User: The target is a DUF4224 domain-containing protein from Comamonas, possibly just one domain of it: MTGFLTKEERRELTGYRNQSPQIAWLKSKGLPFQIDEDRLIVMRSHVQQWIEGKPLVKSKGVNFSAVK

The starting binder is a nanobody: EVQLVESGGGLVQAGGSLRLSCAASGRTSSLLIMGWFRQAPGKERTFVARILLRLPLTYYADSVKGRFTISRDNAKNTVYLQMNSLKPEDTAIYYCAADDRFSTPDGFDYWGQGTQVTVSS

Predicted structure:
């Protein structure tokens, strides 16, 4: 597999067909990306690191506003 | 709007195996990540395994690596946890959880009722 997600993989990951909402989604999830001459680049290794770092809940203590 | 139902728990001897299932129903098309968590008596709920449903990437807690395997059947909206080489310290209530692709802030918004796993020595 290549080091970058394919166009289809970016669509599957984000749930959006178009690049602009994909970028907004990546920002909202804290997933790293680059824009290179209008191409959205997402590294496969960064997706793996991101899934490894996802929290159990929003915070260790009870933080209902952060959850919602 | 998503319901998660775990099954497959029970009593097993140390060294044995169990396979847990988590069936998702409702508005499942937006689910992004599903995972397994567990809670032993008197302890906080802890992470066990998670799977990114569409790009299948998995991640495991160190304590279960090599013994547990998470997998999915997207056609059935079901995730499995194959638990091998079970130890008494694996005794816990096992919870299925899911994160929606569109929810913010990030985290697991949907939780099942739990299924008891008891490993006897």

Where do they meet?

Expert: On the target's helices around Leu13, Trp25 and Ile51, and the loop from Lys54 onward. The nanobody's CDR2 lies against Leu13 and residues 47 to 52, while CDR1 and CDR3 reach the region of Trp25, Lys29 and Lys54. Numbering is sequential along each chain, with no antibody scheme. All structures and binding effects here come from computation, not experiment.

User: What happens with R50E, R54H and P105M?

Expert: This mutant ranks far lower, with no reliable pose. In the starting binder's CDR2, Arg50 hydrogen-bonds to the backbone of target Ile51 and Lys54, and Arg54 forms a salt bridge with target Glu12. Pro105, in CDR3, has no steady contact. Losing either arginine could matter, but the effects are not separated.

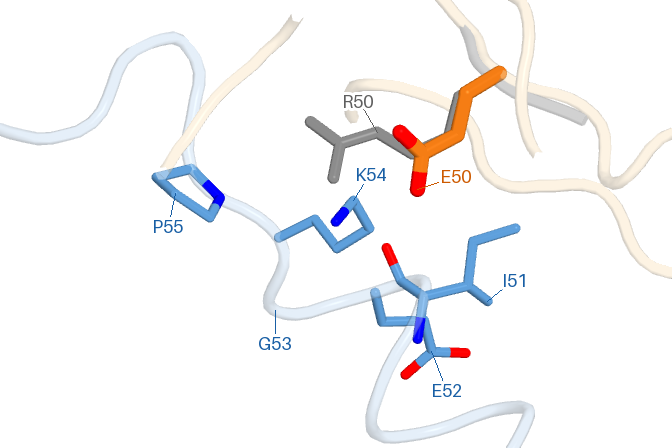
R50E, overlaid on the earlier pose near target Ile51 and Lys54, with the old side chain gray, the new one orange and target residues blue. These views use one predicted model apiece and draw its polar contacts as dashes; only those that persist from model to model count as bonds in the text.

User: And L52W, D106W and G107W?

Expert: Predicted binding is much weaker. Binder Leu52 normally rests against target Leu13 and Ile51, Asp106 pairs with target Lys29 and Lys54, and Gly107 only grazes the target. The tryptophans may be too bulky, though no dependable pose emerges to show it.

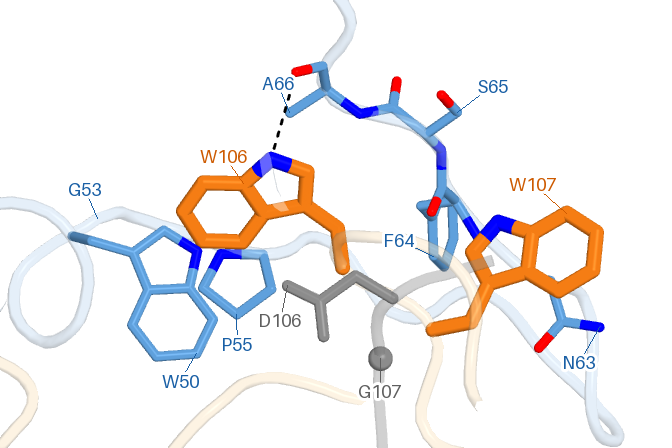
D106W and G107W near target Trp50, Pro55 and Phe64.

User: What about L55V alone?

Expert: It ranks about the same. Leu55, in CDR2, touches target Leu5, Glu9 and Leu13, whereas the shorter valine reaches only Glu9. The extra reach apparently adds little. The starting design remains the current lead.

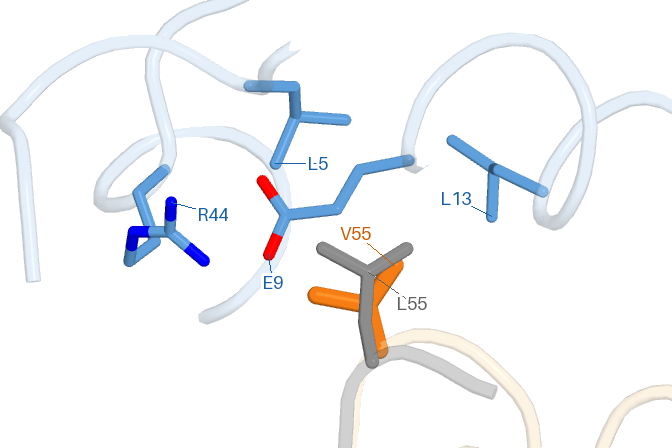
L55V beside target Leu5, Glu9 and Leu13.

User: How do L52V, Y59I and R101V fare?

Expert: They come out behind in the prediction, and the pose is uncertain. The mutations shorten binder Leu52 and replace Tyr59, which lies against target Glu52. They also remove CDR3's Arg101, which hydrogen-bonds to the backbone of target Glu12 and Leu13 and leans on Thr14, Gly15 and Trp25. No single loss can be blamed.

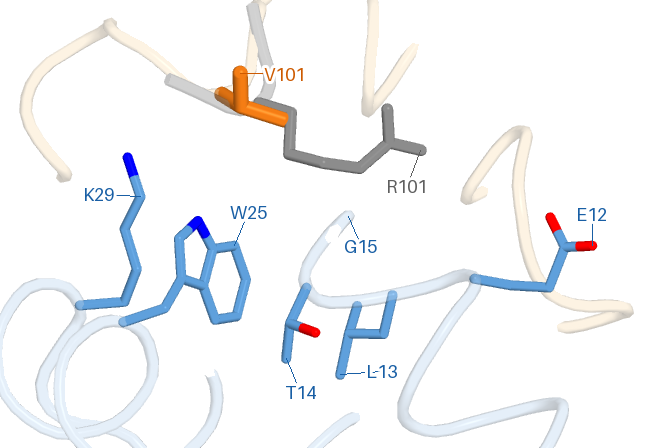
R101V near target Glu12, Leu13 and Trp25.

User: Suppose the mutant has L55R, S103T and D106L.

Expert: That is predicted to destabilize the complex greatly, leaving no trustworthy pose. Arginine brings charge to a partly hydrophobic patch, and leucine cannot form binder Asp106's salt bridges. Ser103 hydrogen-bonds to target Lys29 through its backbone, which threonine could in principle still do.

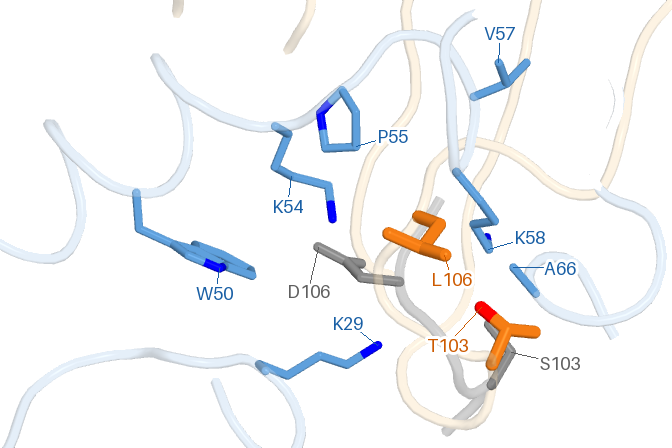
D106L and S103T, overlaid on the earlier pose near target Lys29, Trp50 and Lys54.

User: What do R50Y, P105V and F108Y do?

Expert: The mutant ranks lower and cannot be placed with confidence. Binder Pro105 and Phe108 make little or no contact, so suspicion falls on position 50, where tyrosine is unlikely to reproduce arginine's hydrogen bonds to the target backbone.

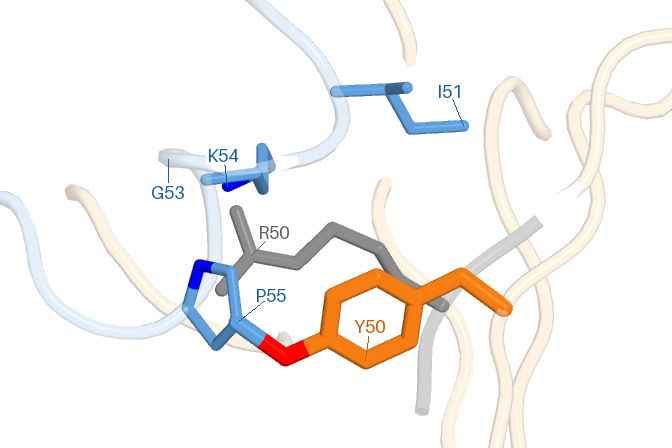
R50Y near target Ile51, Gly53 and Lys54.

User: And R50D by itself?

Expert: Predicted binding is far weaker, with no settled pose, so changing binder Arg50 is enough for a large loss. Its positive, hydrogen-donating tip suits the backbone carbonyls where the target's helix ends, around Ile51 and Lys54. Aspartate is short and negative, and probably cannot serve them.

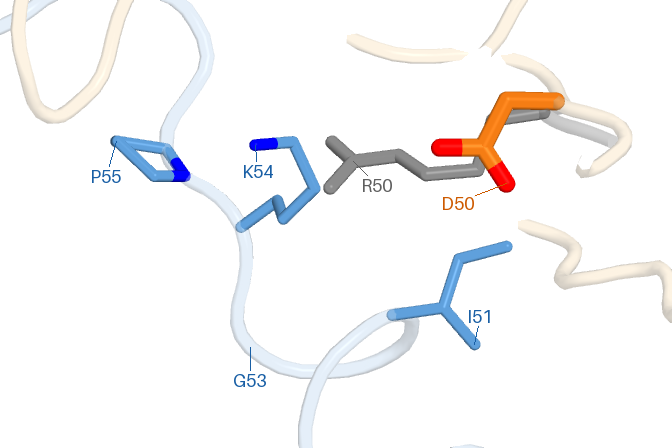
R50D, overlaid on the earlier pose near target Ile51, Lys54 and Pro55.

User: What does D106S do?

Expert: The ranking is essentially unchanged. Serine gives up the salt bridges to target Lys29 and Lys54 and only brushes those residues, while binder Trp111 picks up target Val57. The bridges seem dispensable, perhaps because water competes for the charges. The current lead stays.

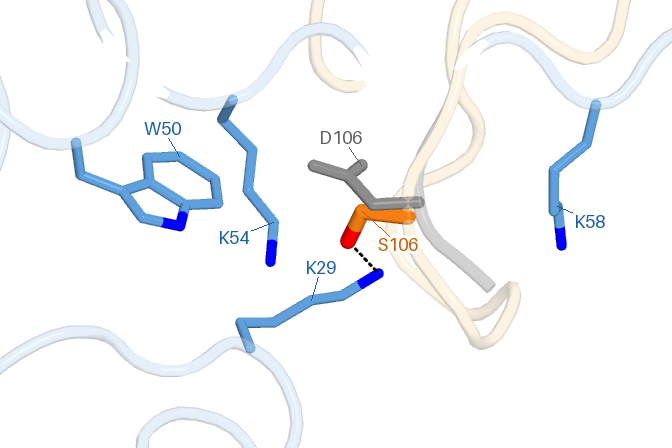
D106S near target Lys29, Lys54 and Lys58.

User: How about I33L, L55K and D106I?

Expert: These fall far behind in the prediction, without a credible pose. Ile33, in CDR1, fits against target Trp50 and Lys54, and leucine branches differently. Lysine puts charge where binder Leu55 meets target leucines. Since serine is tolerated at 106, the missing salt bridges alone are an unlikely explanation.

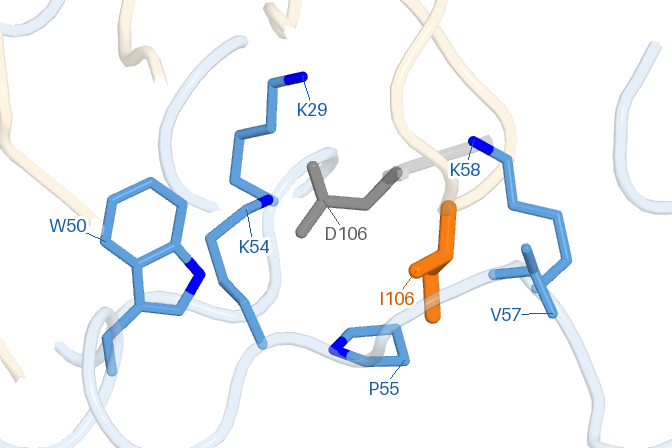
D106I, overlaid on the earlier pose near target Lys29, Trp50 and Lys54.

User: What of L57K, Y59N and P105S?

Expert: The mutant ranks much lower, and its placement is unreliable. Leu57, in CDR2, covers target Val47 and Gln48, a surface that may suit a charged lysine poorly. Binder Tyr59's ring against target Glu52 disappears too, and Pro105's rigidity with it, so the cause is unresolved.

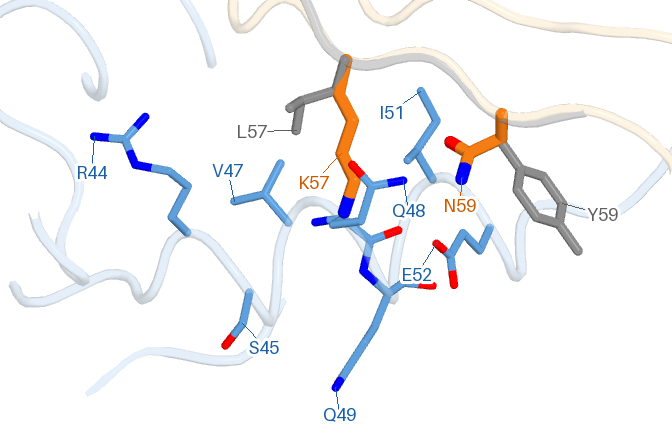
Y59N and L57K, overlaid on the earlier pose near target Val47, Gln48 and Glu52.

User: And Y59D, R101N and D106Y?

Expert: Predicted binding is much stronger, and this mutant becomes the current lead. The pose shifts. Binder Asn101 gives up arginine's reach to target Glu12 and Leu13 and hydrogen-bonds to Trp25 and Lys29. Binder Tyr106 trades salt bridges for contact with target Pro55, a natural partner for an aromatic ring. Binder Asp59 sits near target Glu52, a like-charge pairing that does not explain the gain.

CDR2 adjusts as well: Arg50 adds a hydrogen bond to target Glu52's backbone, Leu52 meets target Trp50, and Arg54 swaps its salt bridge for a hydrogen bond to target Leu13's backbone. Binder Leu32 and Leu55 lose their contacts with target Trp25 and Leu13, respectively. The credit belongs to the combination.

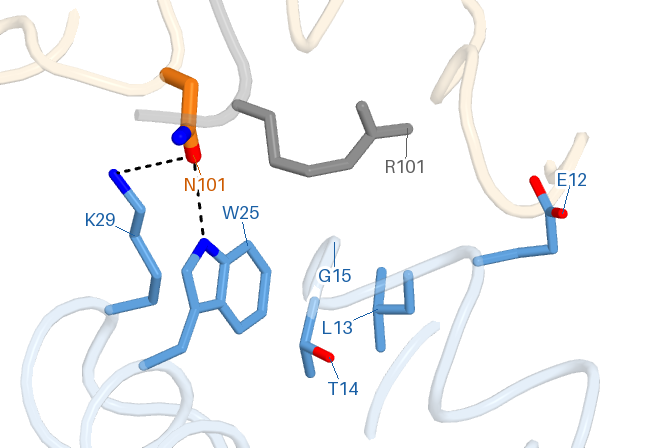
R101N near target Leu13, Trp25 and Lys29.

User: On that lead, what do L55Y, L57W and D59E do?

Expert: They are predicted to destabilize the complex severely, and no clear pose results. Binder Leu55 now touches target Leu5, Glu9 and Val47, with Leu57 on target Val47 and Gln48. Large rings may crowd this surface, while glutamate retains the negative charge beside target Glu52.

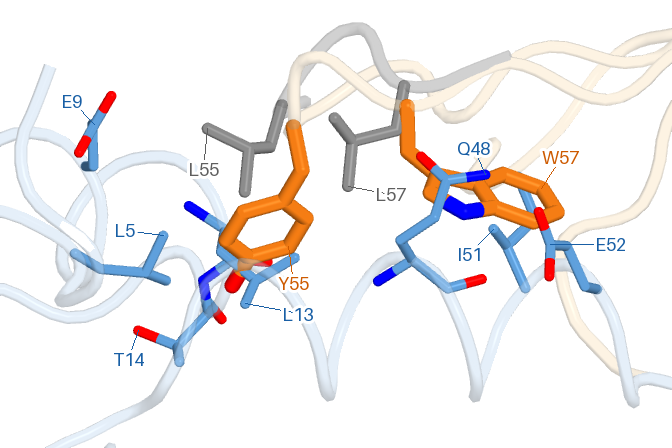
L55Y and L57W, overlaid on the earlier pose near target Leu5, Glu9 and Gln48.

User: What about L32S, G107L and D109G?

Expert: This mutant ranks far lower, with a doubtful pose. Binder Leu32 and Gly107 only skim the target, but Asp109, in CDR3, forms a salt bridge with target Lys58 that glycine cannot. Moving a glycine could also reshape the loop.

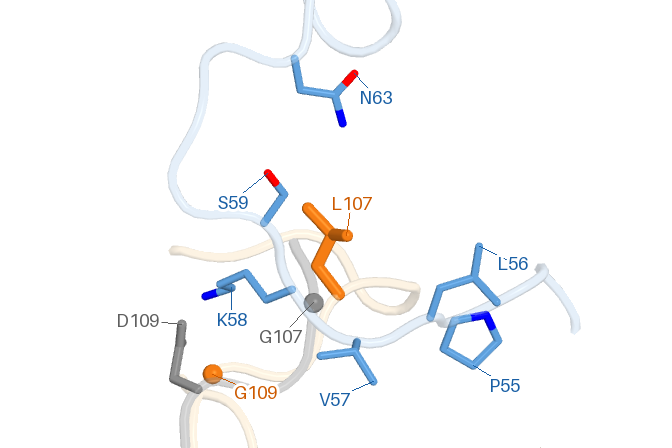
G107L and D109G near target Pro55, Leu56 and Lys58.

User: And L31I?

Expert: It comes out ahead in the prediction and is the new current lead. Neither side chain at this CDR1 position steadily touches the target, so the effect is presumably indirect. Binder Leu32 regains target Trp25, Leu52 gains target Ile51, and Ser103 hydrogen-bonds to target Lys58, while Asn101 loses its bond to Trp25.

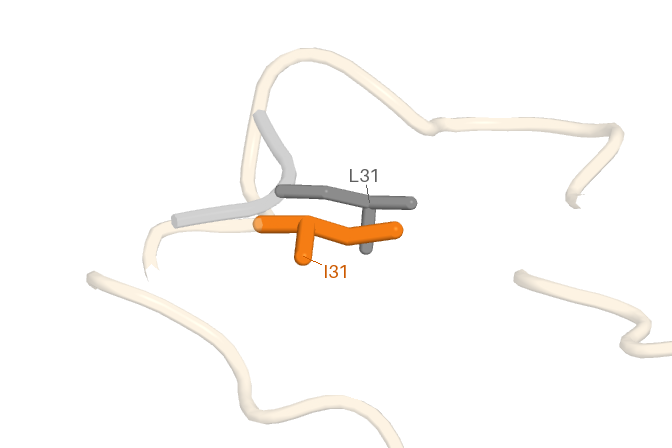
L31I, with no target residue close enough to draw.

User: What does T58L do?

Expert: Predicted binding is far weaker. This CDR2 position hydrogen-bonds through its backbone to target Gln48 both before and after, so the contacts do not explain the loss. Threonine's preference for extended strands might help hold the binder's shape.

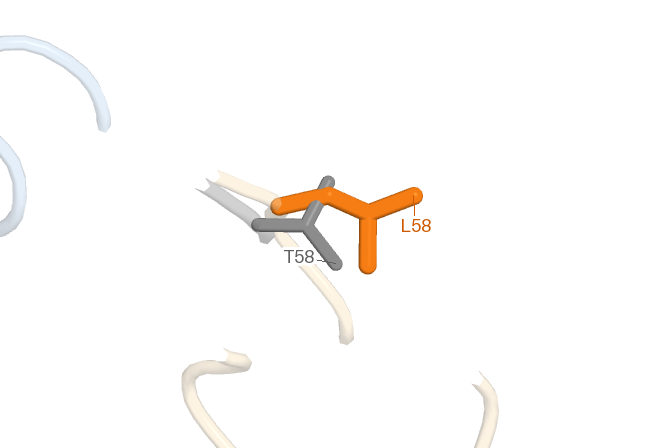
T58L, with no target residue close enough to draw.

User: What happens with D59Y, N101R and P105G?

Expert: The mutant drops far behind in the prediction. The pose shifts, and binder Arg101 recovers its backbone bonds to target Glu12 and Leu13, while Tyr59 removes the like charge beside target Glu52. However, Gly105 loses proline's backbone hydrogen bond to target Lys58. Binder Arg54 leaves target Leu13 and Phe108 leaves target Leu56, although Leu32 and Ile33 gain target Trp50 and Arg50 gains packing against target Lys54. Attractive local contacts evidently need not make a better whole.

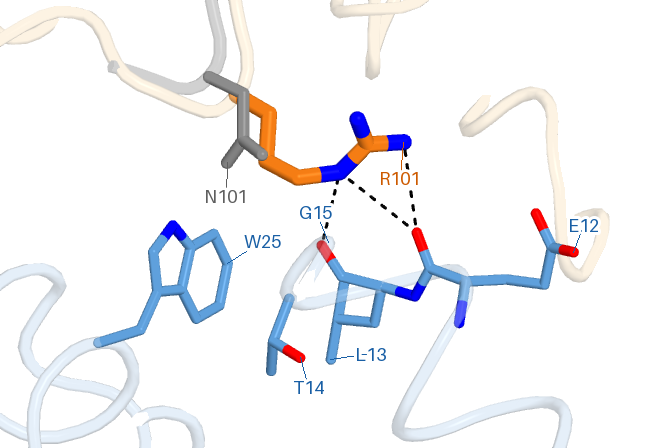
N101R near target Glu12, Leu13 and Trp25, with the old binder overlaid on the new pose.

User: And N101I alone?

Expert: It ranks much lower. Binder Asn101 hydrogen-bonds to target Lys29 through both side chain and backbone, whereas isoleucine hardly touches it. A new contact between binder Leu32 and target Trp50 does not compensate. In this pose, the position appears to need a compact polar group.

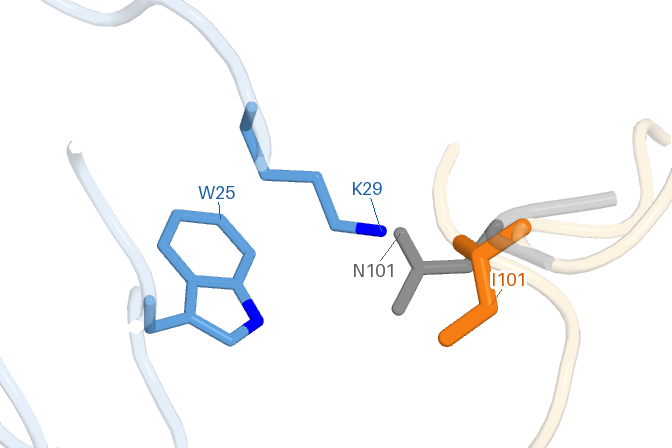
N101I beside target Trp25 and Lys29.

User: How does D109Y fare?

Expert: It is predicted to destabilize the complex greatly. The salt bridge to target Lys58 disappears, and tyrosine finds no steady partner. The pose shifts: binder Phe102 meets target Trp50 and Ile51, and Pro105 meets target Gly53, but Ile33 leaves target Lys54, and framework Phe37 and Phe47 leave target Leu56. The bridge may hold the target's loop against the nanobody.

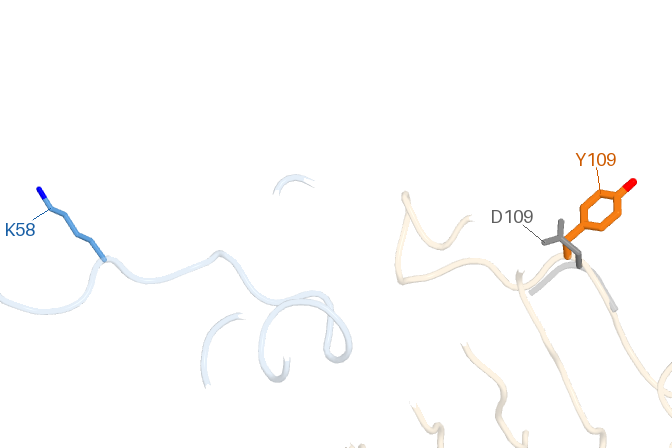
D109Y near target Lys58.

User: So which design is best, and what does this target want?

Expert: The best carries L31I, Y59D, R101N and D106Y, and ranks far above the start, with a confidently predicted interface: EVQLVESGGGLVQAGGSLRLSCAASGRTSSILIMGWFRQAPGKERTFVARILLRLPLTDYADSVKGRFTISRDNAKNTVYLQMNSLKPEDTAIYYCAADDNFSTPYGFDYWGQGTQVTVSS

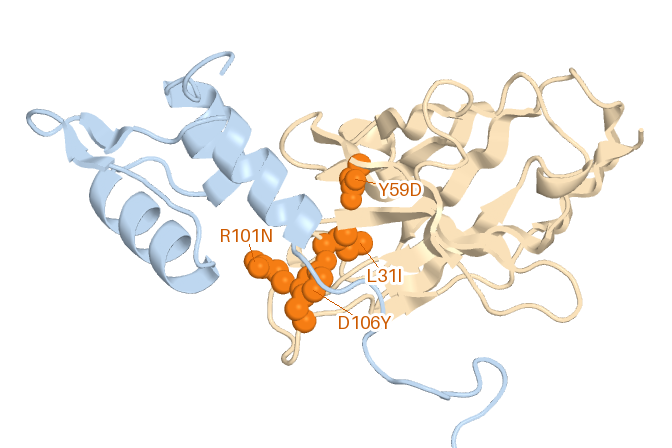
The final complex, with the target pale blue, the binder pale orange and side chains that differ from the start as orange spheres.

The predictions favor arginine at binder position 50, donating hydrogen bonds to the backbone of target Ile51, Glu52 and Lys54. In the final pose, they also favor Asn101 facing target Lys29 and Asp109 paired with target Lys58. Single mutations support each of these, as well as Thr58 and Ile31, whose roles seem indirect.

Around them, binder Leu52, Leu55 and Leu57 cover the hydrophobic surface from target Leu5 and Leu13 to Val47, Trp50 and Ile51. Tyr106 rests on target Lys54 and Pro55, and Phe37, Phe47 and Phe108 gather around target Leu56. Asp59 and Tyr106 are supported only as part of a combination, and the starting design tolerates Val55 or Ser106.

The predictions argue against aspartate at binder position 50, leucine at 58, isoleucine at 101 and tyrosine at 109. Large rings or positive charges in place of the CDR2 leucines also look unfavorable, though that evidence comes only from combined mutations.